The binder covers a largely helical surface of Family with sequence similarity 98 member A. An acidic N-terminal stretch forms one part of the site, and a loop and a later helix, bearing hydrophobic side chains and lysines, form the rest.

Target sequence: MECDLMETDILESLEDLGYKGPLLEDGALSQAVSAGASSPEFTKLCAWLVSELRVLCKLEENVQATNSPSEAEEFQLEVSGLLGEMNCPYLSLTSGDVTKRLLIQKNCLLLLIKGNISKSST

Starting antibody Fv: VH: QITLKESGPTLVKPTQTLTLTCTFSGFSVSPGGVGVSWIRQPPGKALEWLASIYRKDDKYNNPSLKSRLTVTKDTSKNQVVLTMTNMDPVDTATYYCARPLDFFPSVSGLAVWGQGTLVTVSS VL: DIQMTQSPSSLSTSVGDRVTITCRASQGNLILVAWYQQKPGKAPKLLIYADAYLQSGVASRFSGSGSGTDFTFTISSLQPEDVATYFCQQTGRSPMTFGQGTKLEIK

Predicted complex (target, then binder):
């Protein structure tokens, strides 16, 4: 019996938002969120989603894609600023060590859920 | 507004097959794209998830009841149908259909519920 | 299957008190939890989804959080209309099991 309804729903939501990138391929999202902020593929997805939200929600904060794992800490600082602007309800994304939050797979999934839910609210 | 209503028999004899229909009313943005779940609740007891049907006709049944349950969808009629075979008095419960609003069926929780229908299984 | 163990099974407390109800998943991280309120003779009402999101039209005194397999539902200041039975539900993986419920009463 298939158990991964959360990732399936995230992928379908991204397609509905017009995402056409490589994380739609089999297993790609799972791999990206396992590495989290250390994955340029994950940070590229986040940057794409934020660019969609900035137009729709008039957000001031931005998040840049990264090219290497060494940029993970700066990426997470940018996300922290964005989440403050967006009134994120997840304490695991808004408290504690900002440089380690998006190295945890569930936190990466919650971030993607927050981004997709925010689009539905607009 | 989206509303749901369960319909079907309220009294069933043991061994019979129960067929319940959930009918959507009001405007619906994507009956084929938003999941519907069947939930039951024996009197005074906990809620039990029975089955779900999501967009692309992905179907999920409670494994403890899997061989007894069939869920189907007719988007042209705004209906979802639950069939449950070999009913027993322990299956006496209020049966609900419920759905999330627009998308993320496994994430959004069940925001819209029918009023429920009590099904009594008795000789 | 993931079992959701909800505690306490019943709770009696005073208007204005902080109420905390917990659910523990038997296994697995990477699940999501929703919380429902149910009054006698009524269908459940969704309060919280995806661990921490407040459903539209729900009072801000209700909140949820989760960490690992432990999930918490809180009413910051109990009101008389909050007398009900509360259920958690795991929604991120099939089967989407419910907790056994917590009956909340006012002293």
């Amino acid at each position: 019996m298939e158990c991964d309804l959360m990732e399936t729903d995230i992928l379908e939501s991204l397609e509905d938002l017009g995402y056409k990138g490589p994380l739609l391929e089999d297993g790609a999202l799972s791999q990206a969120v396992s590495a989290g902020a250390s994955s340029p593929e994950f940070t590229k997805l986040c940057a794409w989603l934020v660019s969609e939200l900035r137009v729709l929600c008039k957000l001031e904060e931005n998040v840049q894609a990264t090219n290497s794992p060494s940029e993970a800490e700066e990426f997470q600082l940018e996300v922290s600023g964005l989440l403050g602007e967006m009134n994120c309800p997840y304490l695991s994304l808004t408290s504690g060590d900002v440089t380690k939050r998006l190295l945890i797979q569930k936190n990466c999934l919650l971030l993607l859920i927050k981004g997709n839910i925010s689009k539905s609210s607009t | 507004q989206i509303t749901l209503k369960e319909s079907g028999p309220t009294l069933v004899k043991p061994t019979q097959t129960l067929t319940l229909t959930c009918t959507f009313s009001g405007f619906s943005v994507s009956p084929g794209g938003v999941g519907v779940s069947w939930i039951r609740q024996p009197p005074g007891k906990a809620l039990e998830w029975l089955a779900s049907i999501y967009r692309k006709d992905d179907k999920y049944n409670n494994p403890s009841l899997k061989s007894r349950l069939t869920v189907t969808k007719d988007t042209s009629k705004n209906q979802v149908v639950l069939t449950m075979t070999n009913m027993d008095p322990v299956d006496t419960a209020t049966y609900y259909c419920a759905r999330p609003l627009d998308f993320f069926p496994s994430v959004s929780g069940l925001a819209v519920w029918g009023q429920g229908t009590l099904v009594t299984v008795s000789s | 299957d993931i079992q959701m163990t909800q505690s306490p099974s019943s709770l009696s407390t005073s208007v204005g008190d902080r109420v905390t109800i917990t659910c523990r998943a038997s296994q697995g991280n990477l699940i999501l939890v929703a919380w429902y309120q149910q009054k006698p003779g009524k269908a459940p009402k969704l309060l919280i989804y995806a661990d921490a999101y407040l459903q539209s039209g729900v009072a801000s005194r209700f909140s949820g959080s989760g960490s690992g397999t432990d999930f918490t539902f809180t009413i910051s200041s109990l009101q008389p209309e909050d007398v009900a039975t509360y259920f958690c539900q795991q929604t991120g993986r099939s089967p989407m099991t419910f907790g056994q419920g917590t009956k909340l009463e006012i002293k």

Residues are numbered sequentially along each chain, not by an antibody scheme. All structures and outcomes here are computed predictions, and none has been tested experimentally. Each variant is compared with the parent sequence, the best design at that point.

## Variant 1

Light-chain Asn29→Ser, Leu30→Ile and Thr91→Tyr are made together. Asn29 has no steady contact, Leu30 rests against target Gln105 and Lys106, and Thr91 grazes target Leu5. Predicted binding is weaker. Ile30 keeps the same partners, while Ser29 and Tyr91 have none. This variant alone cannot show which replacement is responsible.

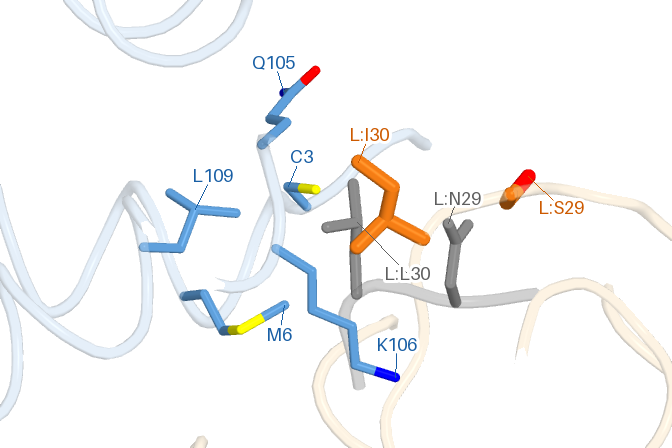
Light-chain Leu30→Ile and Asn29→Ser, with old side chains gray, new ones orange, and target residues including Gln105 and Lys106 blue. Here and below, any dashes link polar atoms that lie close in one sampled model; some don't hold up in repeat predictions, and the text doesn't count them.

## Variant 2

Light-chain Leu32→Trp alters a CDR-L1 residue lying against target Met6 and Ile113. The variant ranks far worse. No reliable model of the complex emerges, but the indole may be too large for this space between helices.

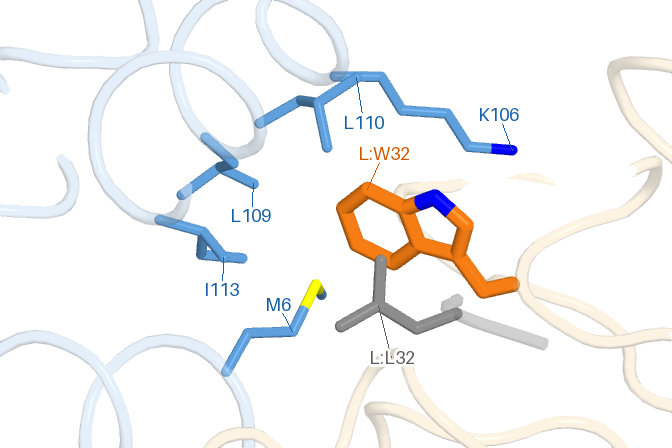
Light-chain Leu32→Trp near target Met6, Leu110 and Ile113.

## Variant 3

Light-chain Thr91→Tyr is now made alone, where CDR-L3 skims target Leu5. It is predicted to impair binding. The tyrosine finds no steady partner, and heavy-chain Ser106 loses its hydrogen bond to the target Leu5 backbone. The ring probably shifts the binder, which could also account for variant 1.

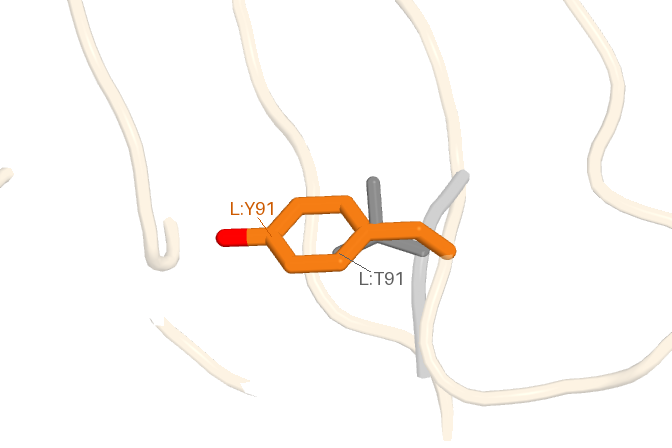
Light-chain Thr91→Tyr, with the old binder superimposed on the new pose.

## Variant 4

Heavy-chain Pro31→Thr changes a CDR-H1 residue with no steady target contact. The ranking is essentially unchanged, and the parent sequence is retained. Threonine also stays clear of the target, which likely explains the indifference.

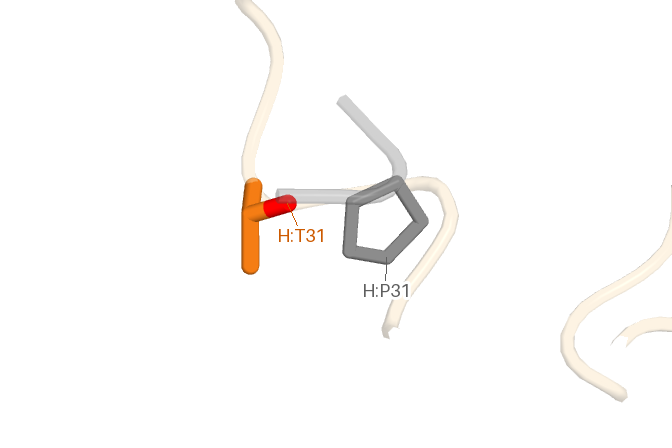
Heavy-chain Pro31→Thr, with the old binder overlaid on the new pose.

## Variant 5

Light-chain Tyr53→Phe, Thr91→Tyr and Pro95→Thr are combined. Tyr53 contacts target Pro89, Tyr90 and Ile117, Thr91 brushes target Leu5, and Pro95 has no steady partner. The result is inferior by the score. Phe53 holds the target loop but loses Ile117. Since Tyr91 is unfavorable alone, the other replacements cannot be judged.

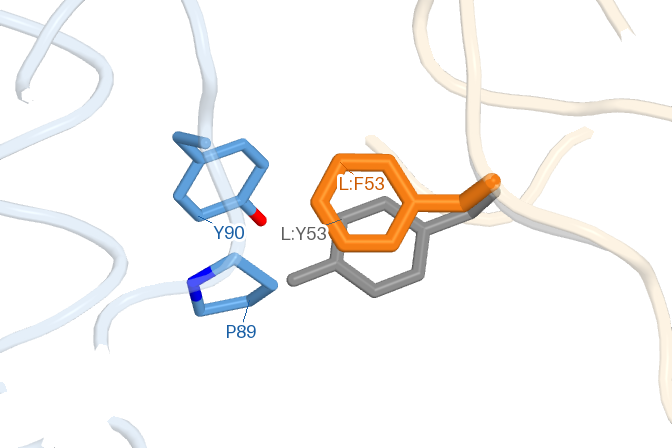
Light-chain Tyr53→Phe beside target Pro89 and Tyr90, with the old binder superimposed on the new pose.

## Variant 6

Heavy-chain Lys56→Asn in CDR-H2 accompanies Phe103→Ile and Pro105→Arg in CDR-H3. Lys56 just reaches target Glu12 and Glu15, Phe103 meets target Ser120, and Pro105 lies on target Asp9. This variant is predicted to bind more tightly and becomes the parent sequence.

Arg105 forms a salt bridge with target Glu12, and its backbone and that of heavy-chain Val107 hydrogen-bond to target Asp9. Asn56 has no steady contact and Ile103 only marginal ones. A positive charge against the acidic helix is a plausible cause, although no variant isolates it.

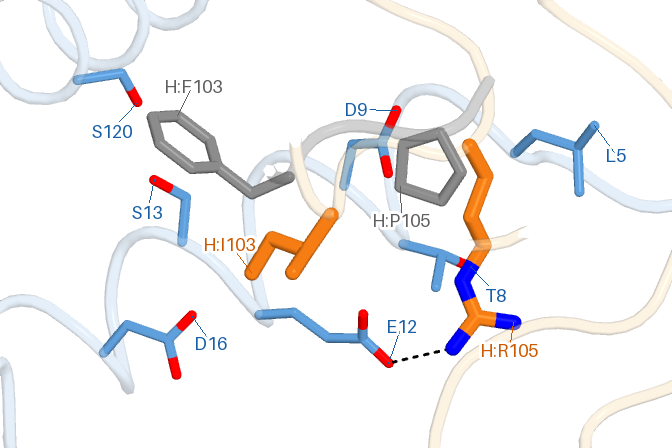
Heavy-chain Pro105→Arg and Phe103→Ile with target Asp9, Glu12, Asp16 and Ser120.

## Variant 7

Light-chain Arg93→Ser replaces a CDR-L3 residue that now forms salt bridges with target Glu2 and Asp4. The variant ranks worse. Serine only grazes target Cys3 and Leu5, suggesting that the acidic N-terminus favors a long, positive partner.

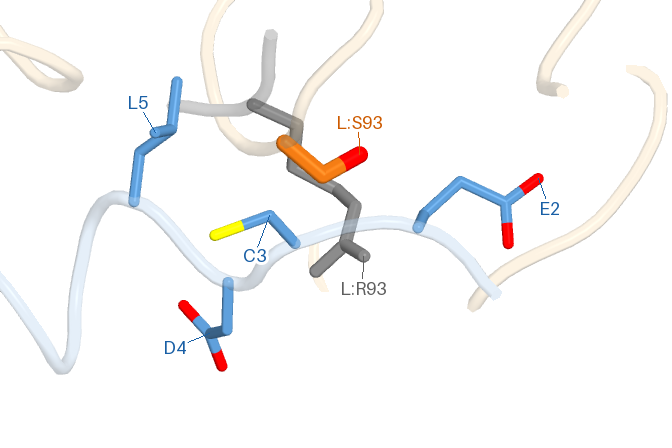
Light-chain Arg93→Ser beside target Glu2, Cys3, Asp4 and Leu5.

## Variant 8

Heavy-chain Asp58→Arg reverses a CDR-H2 charge close to the similarly negative target Glu12. Predicted binding is much weaker. Arg58 does pair with Glu12, but heavy-chain Ser106 loses a hydrogen bond to the target Met6 backbone, and heavy-chain Val107 leaves target Ile117. The larger side chain may disturb CDR-H3, whose Arg105 already engages that glutamate.

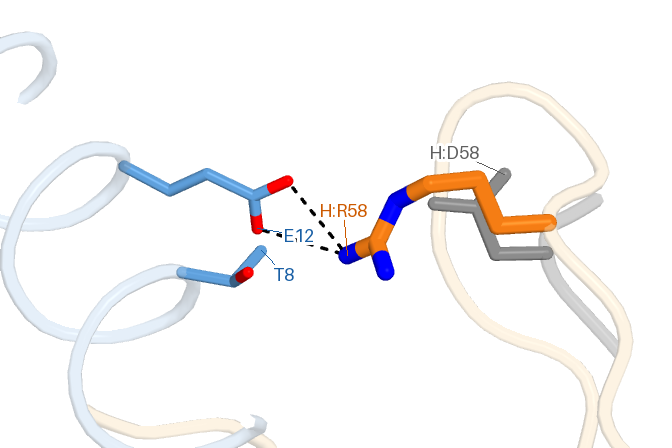
Heavy-chain Asp58→Arg near target Thr8 and Glu12.

## Variant 9

Light-chain Leu30→Ile returns alone, at the CDR-L1 contact with target Gln105 and Lys106. It is predicted to improve binding and is carried forward. Isoleucine keeps those partners and adds target Met6, which heavy-chain Val107 now also reaches. Earlier branching seems to fit this patch better, a benefit probably masked by Tyr91 in variant 1.

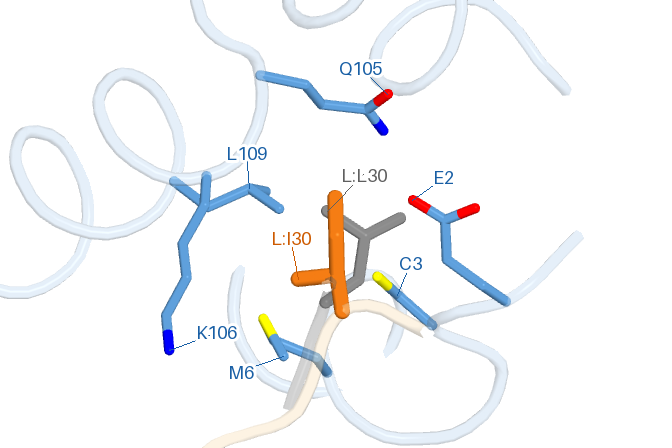
Light-chain Leu30→Ile among target Met6, Gln105 and Lys106.

## Variant 10

Heavy-chain Ile103→Lys places a charge where isoleucine now rests against target Ile117 and Ser120. The variant is predicted to bind more weakly. Lysine exchanges that packing for a salt bridge with target Asp16, and heavy-chain Val107 loses its backbone hydrogen bond to target Asp9. The ion pair apparently does not repay these losses.

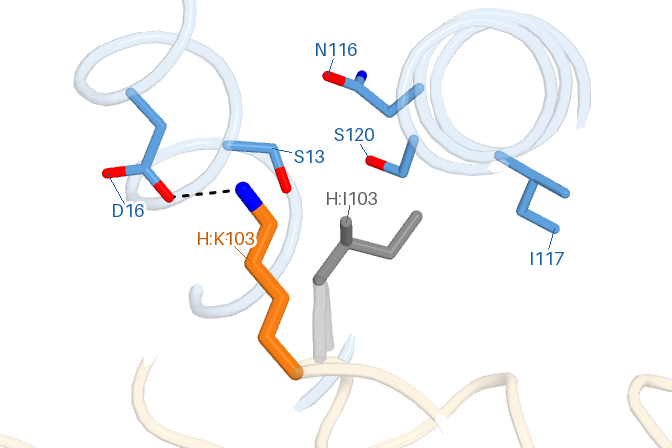
Heavy-chain Ile103→Lys with target Asp16, Ile117 and Ser120.

## Variant 11

Light-chain Leu32→Ile reshapes the side chain touching target Met6 and Ile113. The variant is superior by the score and becomes the parent sequence. Ile32 retains only the Met6 contact and nothing is gained elsewhere, so the contacts do not explain the improvement.

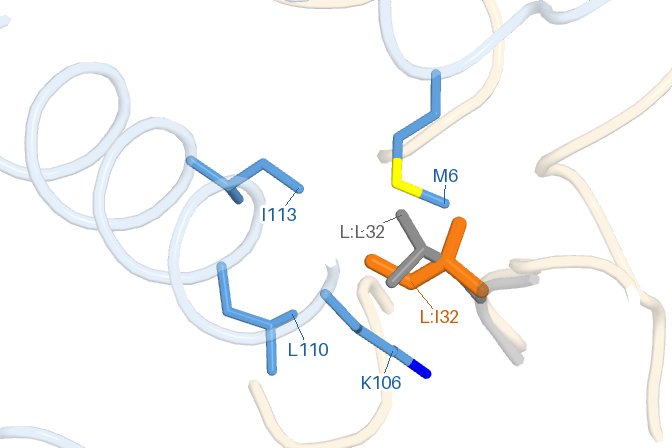
Light-chain Leu32→Ile near target Met6, Leu110 and Ile113.

## Variant 12

Heavy-chain Asp58→Tyr joins light-chain Gln27→Asn and Ser94→Phe. Asp58 sits near target Glu12, and Gln27 grazes target Glu2. Ser94 touches target Leu5 and shares a backbone hydrogen bond with target Cys3. The combination ranks far worse.

Tyr58 lies against target Glu12 and Phe94 adds packing with target Met1 and Cys3, while Asn27 has no steady partner. Heavy-chain Ile103 loses target Ile117 and Ser120. Added bulk may displace CDR-H3, but no single replacement can be blamed.

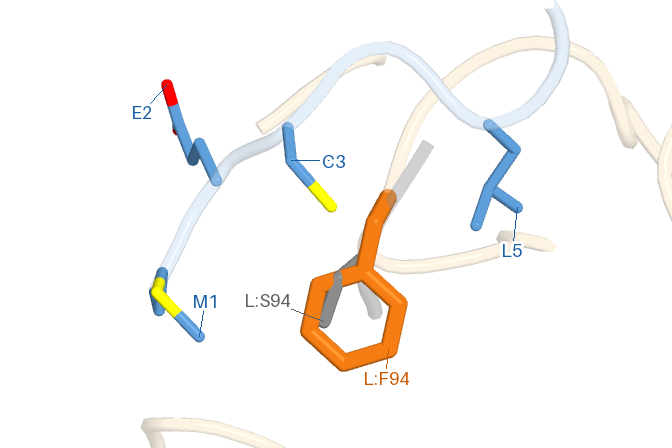
Light-chain Ser94→Phe beside target Met1, Cys3 and Leu5.

## Variant 13

Light-chain Asp51→Phe replaces the CDR-L2 salt-bridge partner of target Lys106. It is predicted to impair binding severely. The binder can no longer be placed with confidence, plausibly because a bulky, neutral ring cannot balance the lysine's charge.

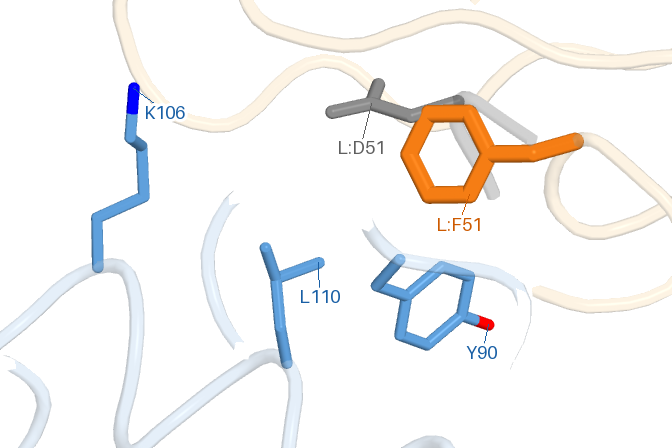
Light-chain Asp51→Phe with target Tyr90, Lys106 and Leu110.

## Variant 14

Light-chain Ala52→Ile enlarges a CDR-L2 residue set against target Pro89 and Tyr90. Predicted binding is far weaker. Isoleucine contacts target Leu91 instead, and heavy-chain Ile103 comes away from target Ile117 and Ser120. A small side chain seems necessary to sit close to this loop.

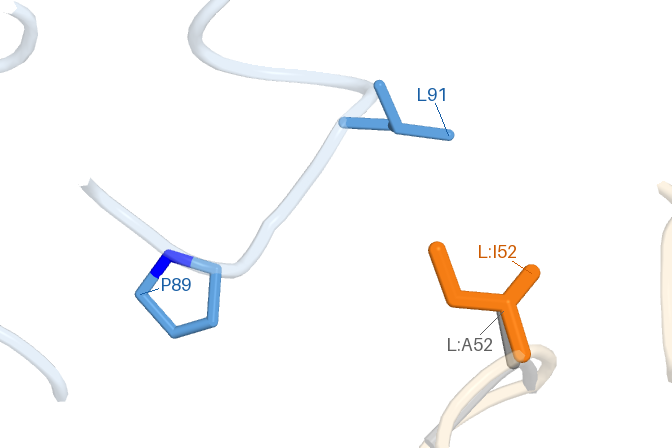
Light-chain Ala52→Ile near target Pro89 and Leu91, with the old binder overlaid on the new pose.

## Variant 15

Heavy-chain Ile103→Ser is combined with light-chain Tyr49→Trp and Thr91→Leu. Ile103 contacts target Ile117 and Ser120, the framework residue Tyr49 also meets Ile117, and Thr91 skims target Leu5. The variant is markedly inferior by the score. Ser103 merely brushes target Asp9, Trp49 has no steady contact, and Leu91 remains marginal. Lost packing around target Ile117 is a likely cause, though the individual effects are unresolved.

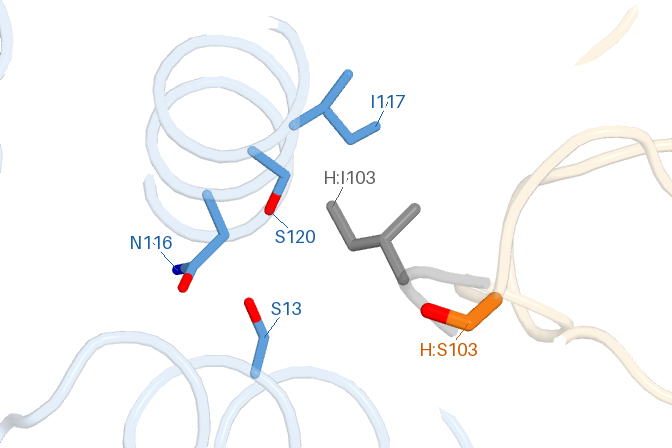
Heavy-chain Ile103→Ser with target Asn116, Ile117 and Ser120.

## The final design

Variant 11 is the best overall. It carries heavy-chain Lys56→Asn, Phe103→Ile and Pro105→Arg with light-chain Leu30→Ile and Leu32→Ile. It ranks far better than the starting design, and its interface is predicted with confidence.

Final sequence: VH: QITLKESGPTLVKPTQTLTLTCTFSGFSVSPGGVGVSWIRQPPGKALEWLASIYRNDDKYNNPSLKSRLTVTKDTSKNQVVLTMTNMDPVDTATYYCARPLDIFRSVSGLAVWGQGTLVTVSS VL: DIQMTQSPSSLSTSVGDRVTITCRASQGNIIIVAWYQQKPGKAPKLLIYADAYLQSGVASRFSGSGSGTDFTFTISSLQPEDVATYFCQQTGRSPMTFGQGTKLEIK

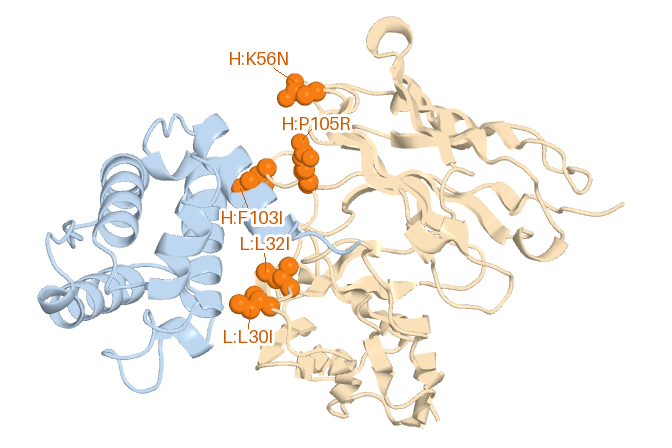
The final complex, with the target pale blue, the binder pale orange and side chains that differ from the start as orange spheres.

## What the predictions favor

Along the target's acidic stretch, the predictions favor arginine at light-chain position 93, facing target Glu2, and probably at heavy-chain position 105, facing target Glu12. The backbone of heavy-chain residues 105 to 107 holds target Asp9. On the later helix, target Lys106 is best served by the negative light-chain Asp51.

Nonpolar contacts carry much of the remainder. Isoleucine is preferred at light-chain positions 30 and 32, against target Met6. Heavy-chain Ile103 and Phe104 and light-chain Tyr49 and Tyr53 surround target Ile117, while the small light-chain Ala52 suits target Pro89 and Tyr90.

The predictions disfavor bulky replacements at light-chain positions 32, 51, 52 and 91, arginine at heavy-chain position 58, and lysine at heavy-chain position 103. The last two suggest that a new salt bridge is a poor trade when it disturbs existing packing and hydrogen bonds.